Q: The target is an HTH domain-containing protein from a Candidatus Bathyarchaeota archaeon, possibly a single domain of it, and the binder is a 93-residue minibinder.

Target sequence: MYILRLSDLEKYILRTLSSSDKPLTCIEIARKLGIDGRKIAGKLRALKRLNYVIESDKKYSITHRGRDALLDL

Starting binder: SPFYTAEERRRLVKLFRKVKALVRESRYKKPEKYDAYFKVALIMSDLIVGGASEEGIKALEEAIKDVKDNKEMVEIAERFLKLAIEARRKAQQ

How does this design sit?

A: Every structure and binding effect described here is a computational prediction, not a measurement. The binder uses its first two helices. Its Phe16, Phe38, Ala41, Leu42 and Ile48 gather around a greasy patch formed by the target's Leu70, Leu71 and Leu73. Nearby, binder Arg24 and Arg27 form salt bridges with target Asp68, while binder Asp35 and Asp46 pair with target Arg67 and Arg15, respectively. This design is our first baseline, the best so far, on which each mutant is built and judged.

Q: What do K20I and R27K do together in helix 1? Lys20 rests on target Leu71, and Arg27 lies against His64 while pairing with Asp68.

A: The mutant scores far below the baseline. Ile20 still meets Leu71 and Lys27 still meets His64, but position 27 loses its salt bridge. Binder Leu42 gains contact with target Leu70. Neither change is isolated, so the cause is uncertain.

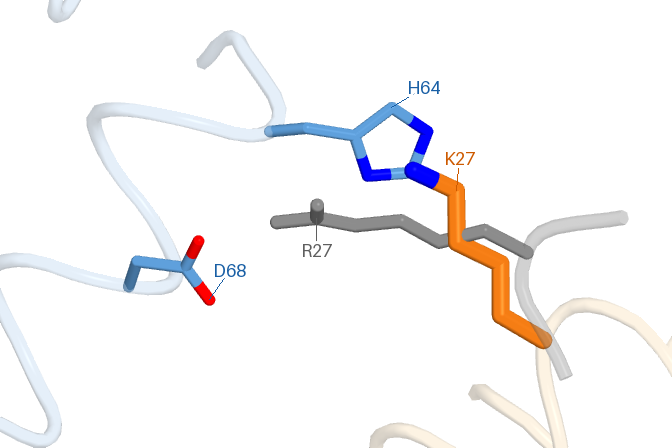
R27K near target His64 and Asp68, with the old side chain gray, the new one orange and target residues blue. Here and below, any dashes link polar atoms that lie close in one sampled model; the text counts only contacts that most of the models share.

Q: In helix 2, Asp35 pairs with target Arg67, and Phe38 lies across Arg67, Leu70 and Leu71. What about D35F with F38V?

A: Predicted binding is greatly reduced, and no reliable placement of the binder emerges. Removing a charge pair and a broad ring together plausibly leaves too little to hold it.

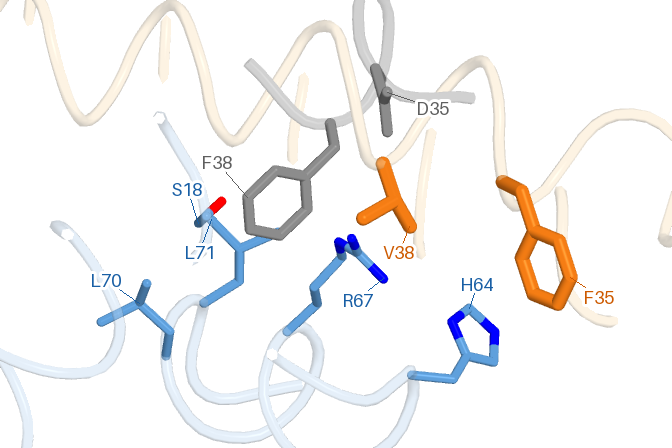
F38V and D35F beside target Arg67, Leu70 and Leu71.

Q: Next come L42Y and V49T. Leu42 sits against target Arg15 and Leu71; Val49 only grazes Leu73.

A: This pair scores below the baseline. Tyr42 keeps those neighbors, reaches Leu70 and hydrogen-bonds to Arg15, while Thr49 still just brushes Leu73. However, binder Asp46 loses its salt bridge to Arg15, so the bulkier tyrosine may be disrupting a more useful interaction.

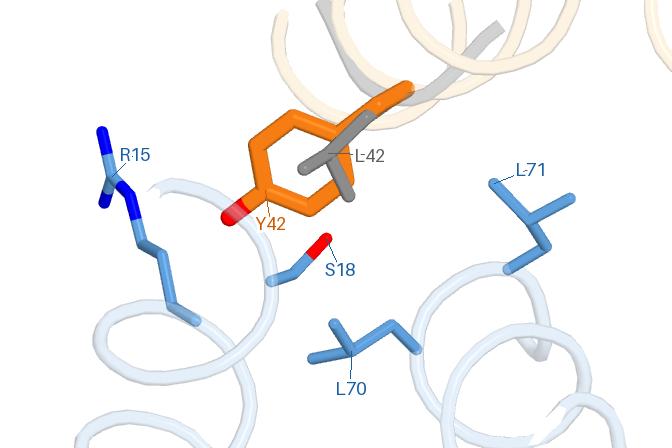
L42Y among target Arg15, Ser18, Leu70 and Leu71.

Q: And F38V alone, replacing the ring that covers target Arg67, Leu70 and Leu71?

A: Predicted binding falls sharply, again without a dependable binding arrangement. This time the loss belongs to position 38. Valine is hydrophobic too, but probably too short to span that surface.

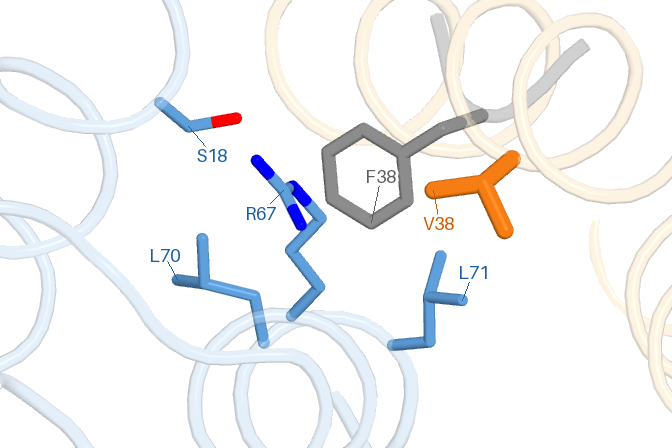
F38V facing target Ser18, Arg67, Leu70 and Leu71.

Q: Ser45, in helix 2, makes only glancing contact with target Leu70 and Leu73. How does S45T fare?

A: It improves predicted binding and becomes the baseline. Thr45 nestles against Leu71 and Leu73. Its extra methyl group likely fills a small space between the leucines while the hydroxyl is retained.

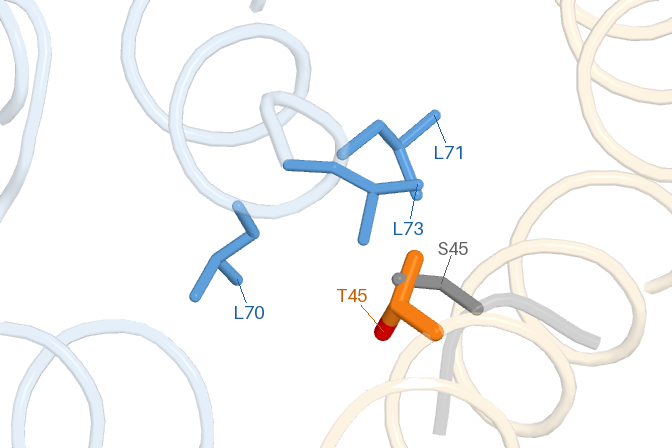
S45T next to target Leu70, Leu71 and Leu73.

Q: What of F38E with I48M? Phe38 spans target Arg67, Leu70 and Leu71, and Ile48 leans on Leu73.

A: The result is far below the baseline, and the binder's position becomes uncertain. Glutamate might seem a partner for Arg67, but putting a charge against leucines is probably costly. The methionine's share cannot be separated.

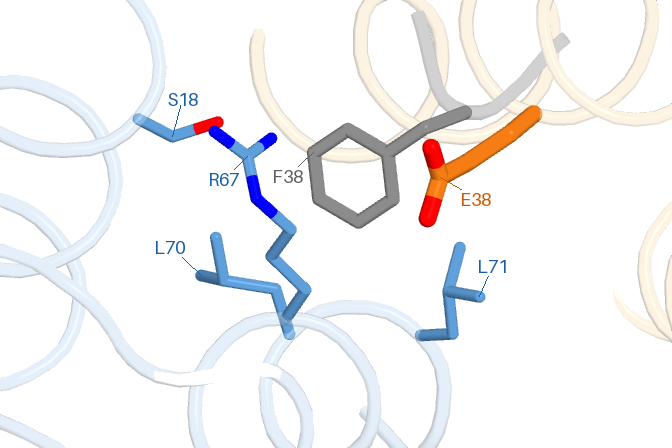
F38E opposite target Arg67, Leu70 and Leu71.

Q: Asp46 pairs with target Arg15, and Val49 skims Leu73. What happens with D46E and V49D?

A: Predicted binding is essentially unchanged, so the baseline stays. Glu46 lies along Arg15 and keeps the salt bridge, and Asp49 forms another with target Lys11. Meanwhile, binder Arg24 loses its bridge to Asp68, and binder Leu42 loses Arg15 and Leu71. The gains and losses may cancel.

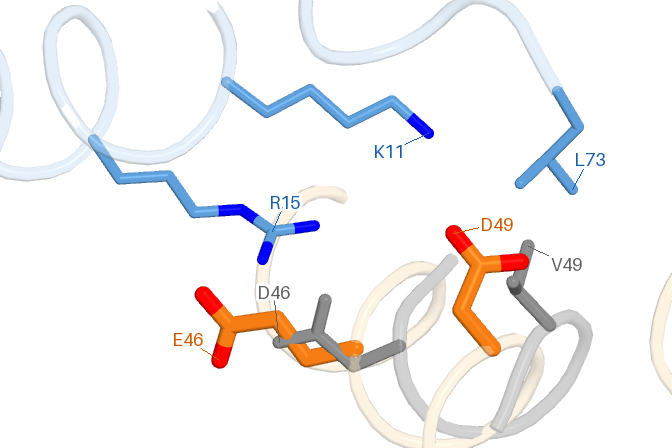
D46E and V49D with target Lys11, Arg15 and Leu73.

Q: Now take F38L and T45D. Phe38 covers target Arg67, Leu70 and Leu71, while Thr45 touches Leu71 and Leu73.

A: This mutant scores well below the baseline, a large drop, and the binder shifts. Leu38 retains only Arg67; Asp45 pairs with Arg15 and still touches Leu71. In helix 1, Lys20 and Arg24 find hydrogen bonds to the target backbone and Arg24 meets Leu73, but Val13 and Phe16 leave Leu73, and Lys20 no longer rests on Leu71. The new polar contacts apparently cannot replace the hydrophobic fit.

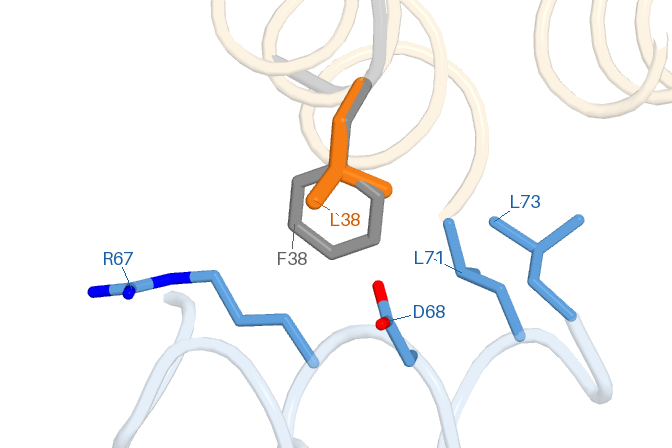
F38L with target Arg67, Asp68, Leu71 and Leu73, the old binder laid onto the new pose.

Q: How about R27S with T45I? Arg27 contacts target His64 and Asp68, and Thr45 sits by Leu71 and Leu73.

A: Predicted binding is reduced. Ser27 has no lasting contact with the target, whereas Ile45 meets the same leucines as threonine. Leaving His64 uncovered is a plausible cause, though isoleucine could also be too bulky.

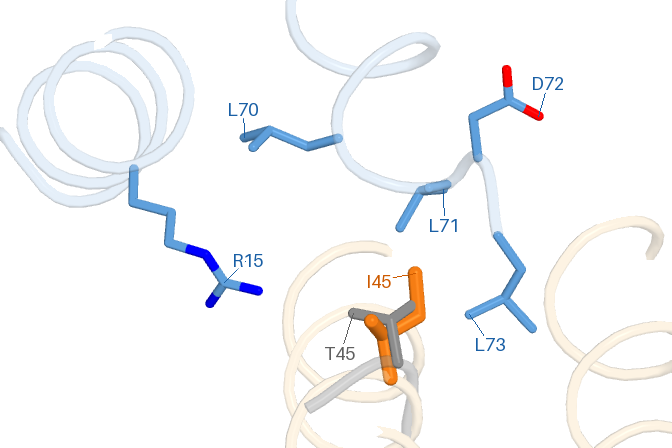
T45I beside target Leu70, Leu71 and Leu73.

Q: Tyr34, in helix 2, lies against target His64 and Arg67. What does Y34M do?

A: It scores about level with the baseline and is not kept. Met34 touches the same residues, suggesting that an aromatic ring is not required here.

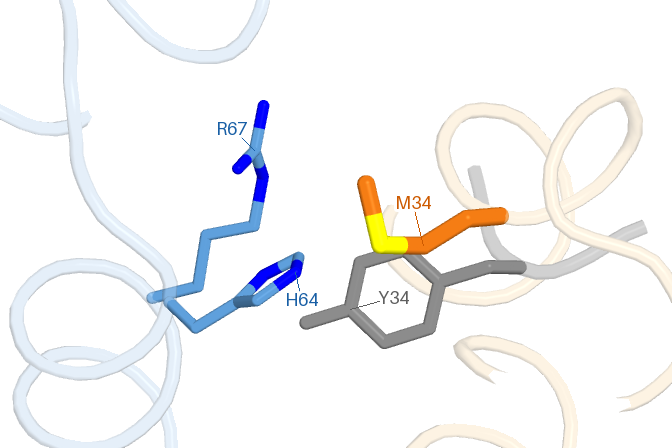
Y34M near target His64 and Arg67.

Q: And K20W with R24N, where Lys20 rests on target Leu71 and Arg24 pairs with Asp68?

A: Predicted binding is heavily reduced, with no trustworthy model of the complex. Tryptophan may crowd Leu71, and neutral asparagine cannot form the salt bridge. Either or both could be responsible.

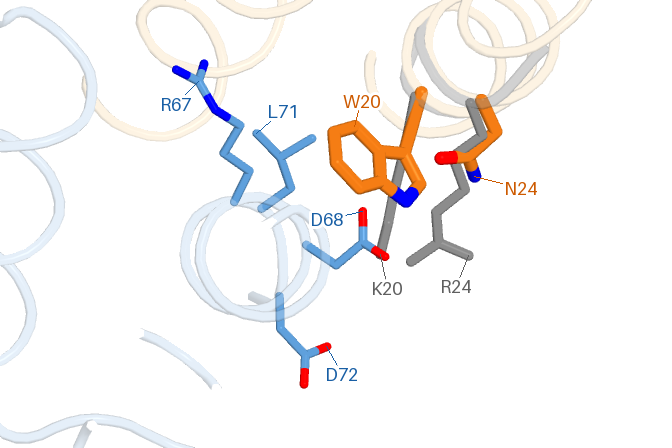
K20W and R24N near target Asp68, Leu71 and Asp72, the mutant laid onto the earlier design's pose.

Q: Consider R27I with E75K. Arg27 lies on target His64 and pairs with Asp68; Glu75, in binder helix 4, makes no consistent target contact.

A: The mutant scores above the baseline, and both changes carry forward. Ile27 keeps the His64 contact without the salt bridge, so that bridge appears dispensable, and Lys75 remains uninvolved. A compact hydrophobic group may suit the histidine ring, but an indirect effect from position 75 cannot be excluded.

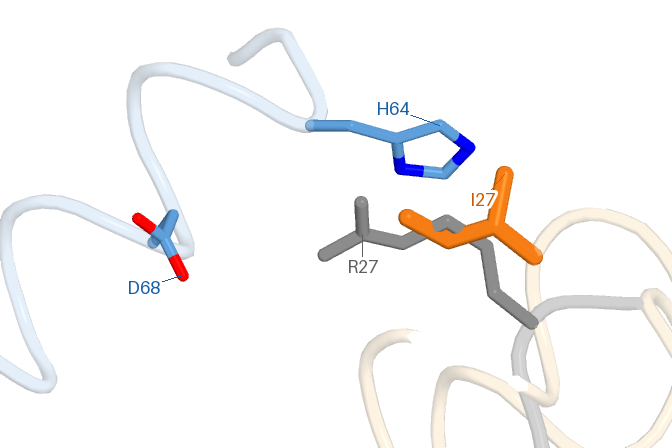
R27I by target His64 and Asp68.

Q: Phe16 contacts target Leu71 and Leu73, and Ile48 contacts Leu73. What follows from F16L and I48V?

A: Predicted binding drops steeply. Neither smaller side chain holds a contact with the target, and binder Thr45 also loses Leu73. Binder Lys20 gains a hydrogen bond to the Leu71 backbone, but that seems poor compensation for uncovering Leu73.

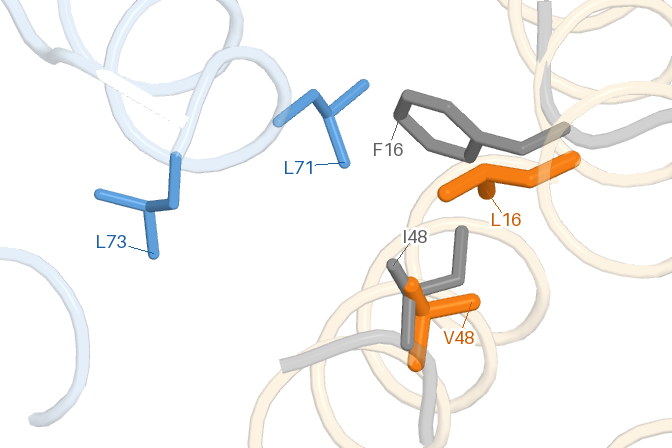
F16L and I48V around target Leu71 and Leu73.

Q: What about L42I and D46N? Leu42 touches target Arg15 and Leu71, and Asp46 pairs with Arg15.

A: Together they score below the baseline. Ile42 keeps Leu71 but trades Arg15 for Leu70, which binder Phe38 loses. Asn46 offers Arg15 a hydrogen bond in place of the salt bridge. The missing charge and the altered branching could each contribute.

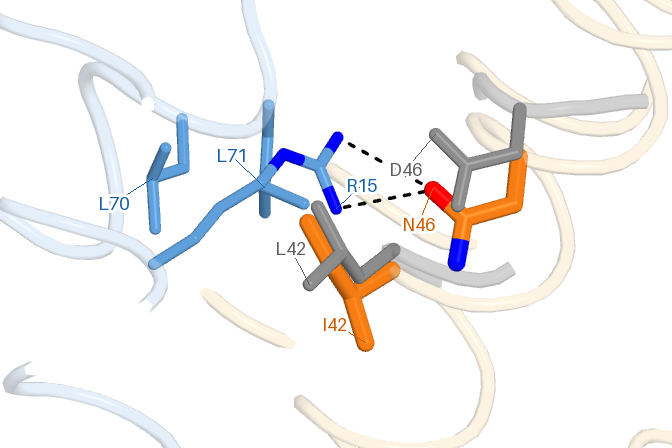
L42I and D46N with target Arg15, Leu70 and Leu71.

Q: Arg17, in helix 1, has no regular partner on the target. What does R17E do?

A: Predicted binding is about the same, and the baseline stands. Glu17 also stays clear of the target, which probably explains why reversing the charge matters so little.

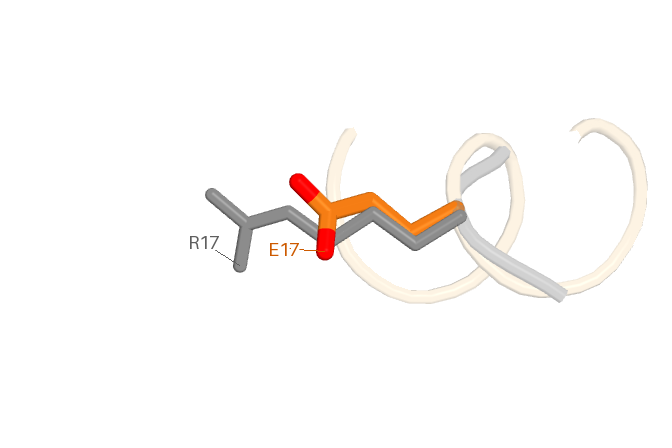
R17E, with no target residue close enough to be drawn.

Q: Tyr34 lies against target His64 and Arg67, and Val49 lightly brushes Leu73. How do Y34N and V49K fare?

A: Predicted binding is improved, making this the baseline. Asn34 hydrogen-bonds to Arg67. Lys49 lies along Leu73 and hydrogen-bonds to the backbone of target Asp72, despite approaching the like-charged Lys11. Binder Phe38 also gains target Ser18. Lysine's reach may let it cover the leucine and find a polar partner, but neither change can be credited alone.

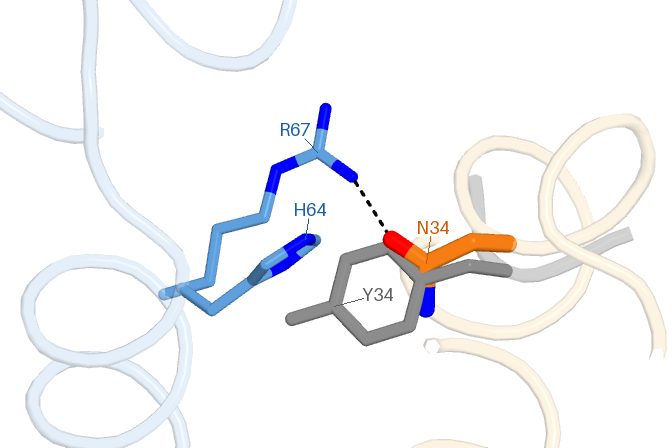
Y34N beside target His64 and Arg67.

Q: Which design is best overall?

A: That last mutant, which combines S45T, R27I, E75K, Y34N and V49K. It scores far above the starting design, and its interface is predicted with confidence.

Final binder: SPFYTAEERRRLVKLFRKVKALVRESIYKKPEKNDAYFKVALIMTDLIKGGASEEGIKALEEAIKDVKDNKEMVKIAERFLKLAIEARRKAQQ

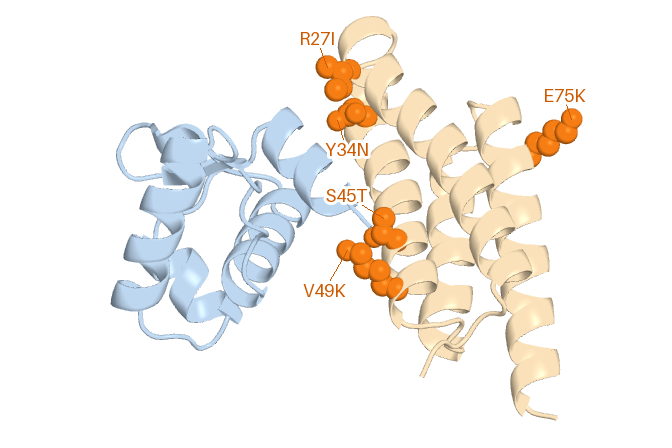
The whole final complex, target pale blue and binder pale orange, with side chains that differ from the start as orange spheres.

Q: So what does this target want from a binder?

A: The predictions favor close hydrophobic coverage of target Leu70, Leu71 and Leu73. Binder Phe38 is the clearest requirement, since every mutant replacing it scores far lower. Phe16 and Ile48 supply bulk at Leu73, Leu42 covers Leu71, and Val13 and Ala41 complete the lining. At position 45, threonine is favored over serine.

Around that core, the favored design pairs binder Asp35 with target Arg67, Asp46 with Arg15, Arg24 with Asp68, and Lys20 with Asp72. Position 27 can be hydrophobic against His64, position 34 accepts either a nonpolar contact or a hydrogen bond to Arg67, and position 49 accommodates a long lysine. Most of these preferences come from paired changes, so they are less certain.

The predictions argue against shrinking the core side chains, placing acids against the leucines, or putting bulky hydrophobic groups in place of Lys20. An added salt bridge or hydrogen bond is not expected to help when it costs the fit around the target's leucines.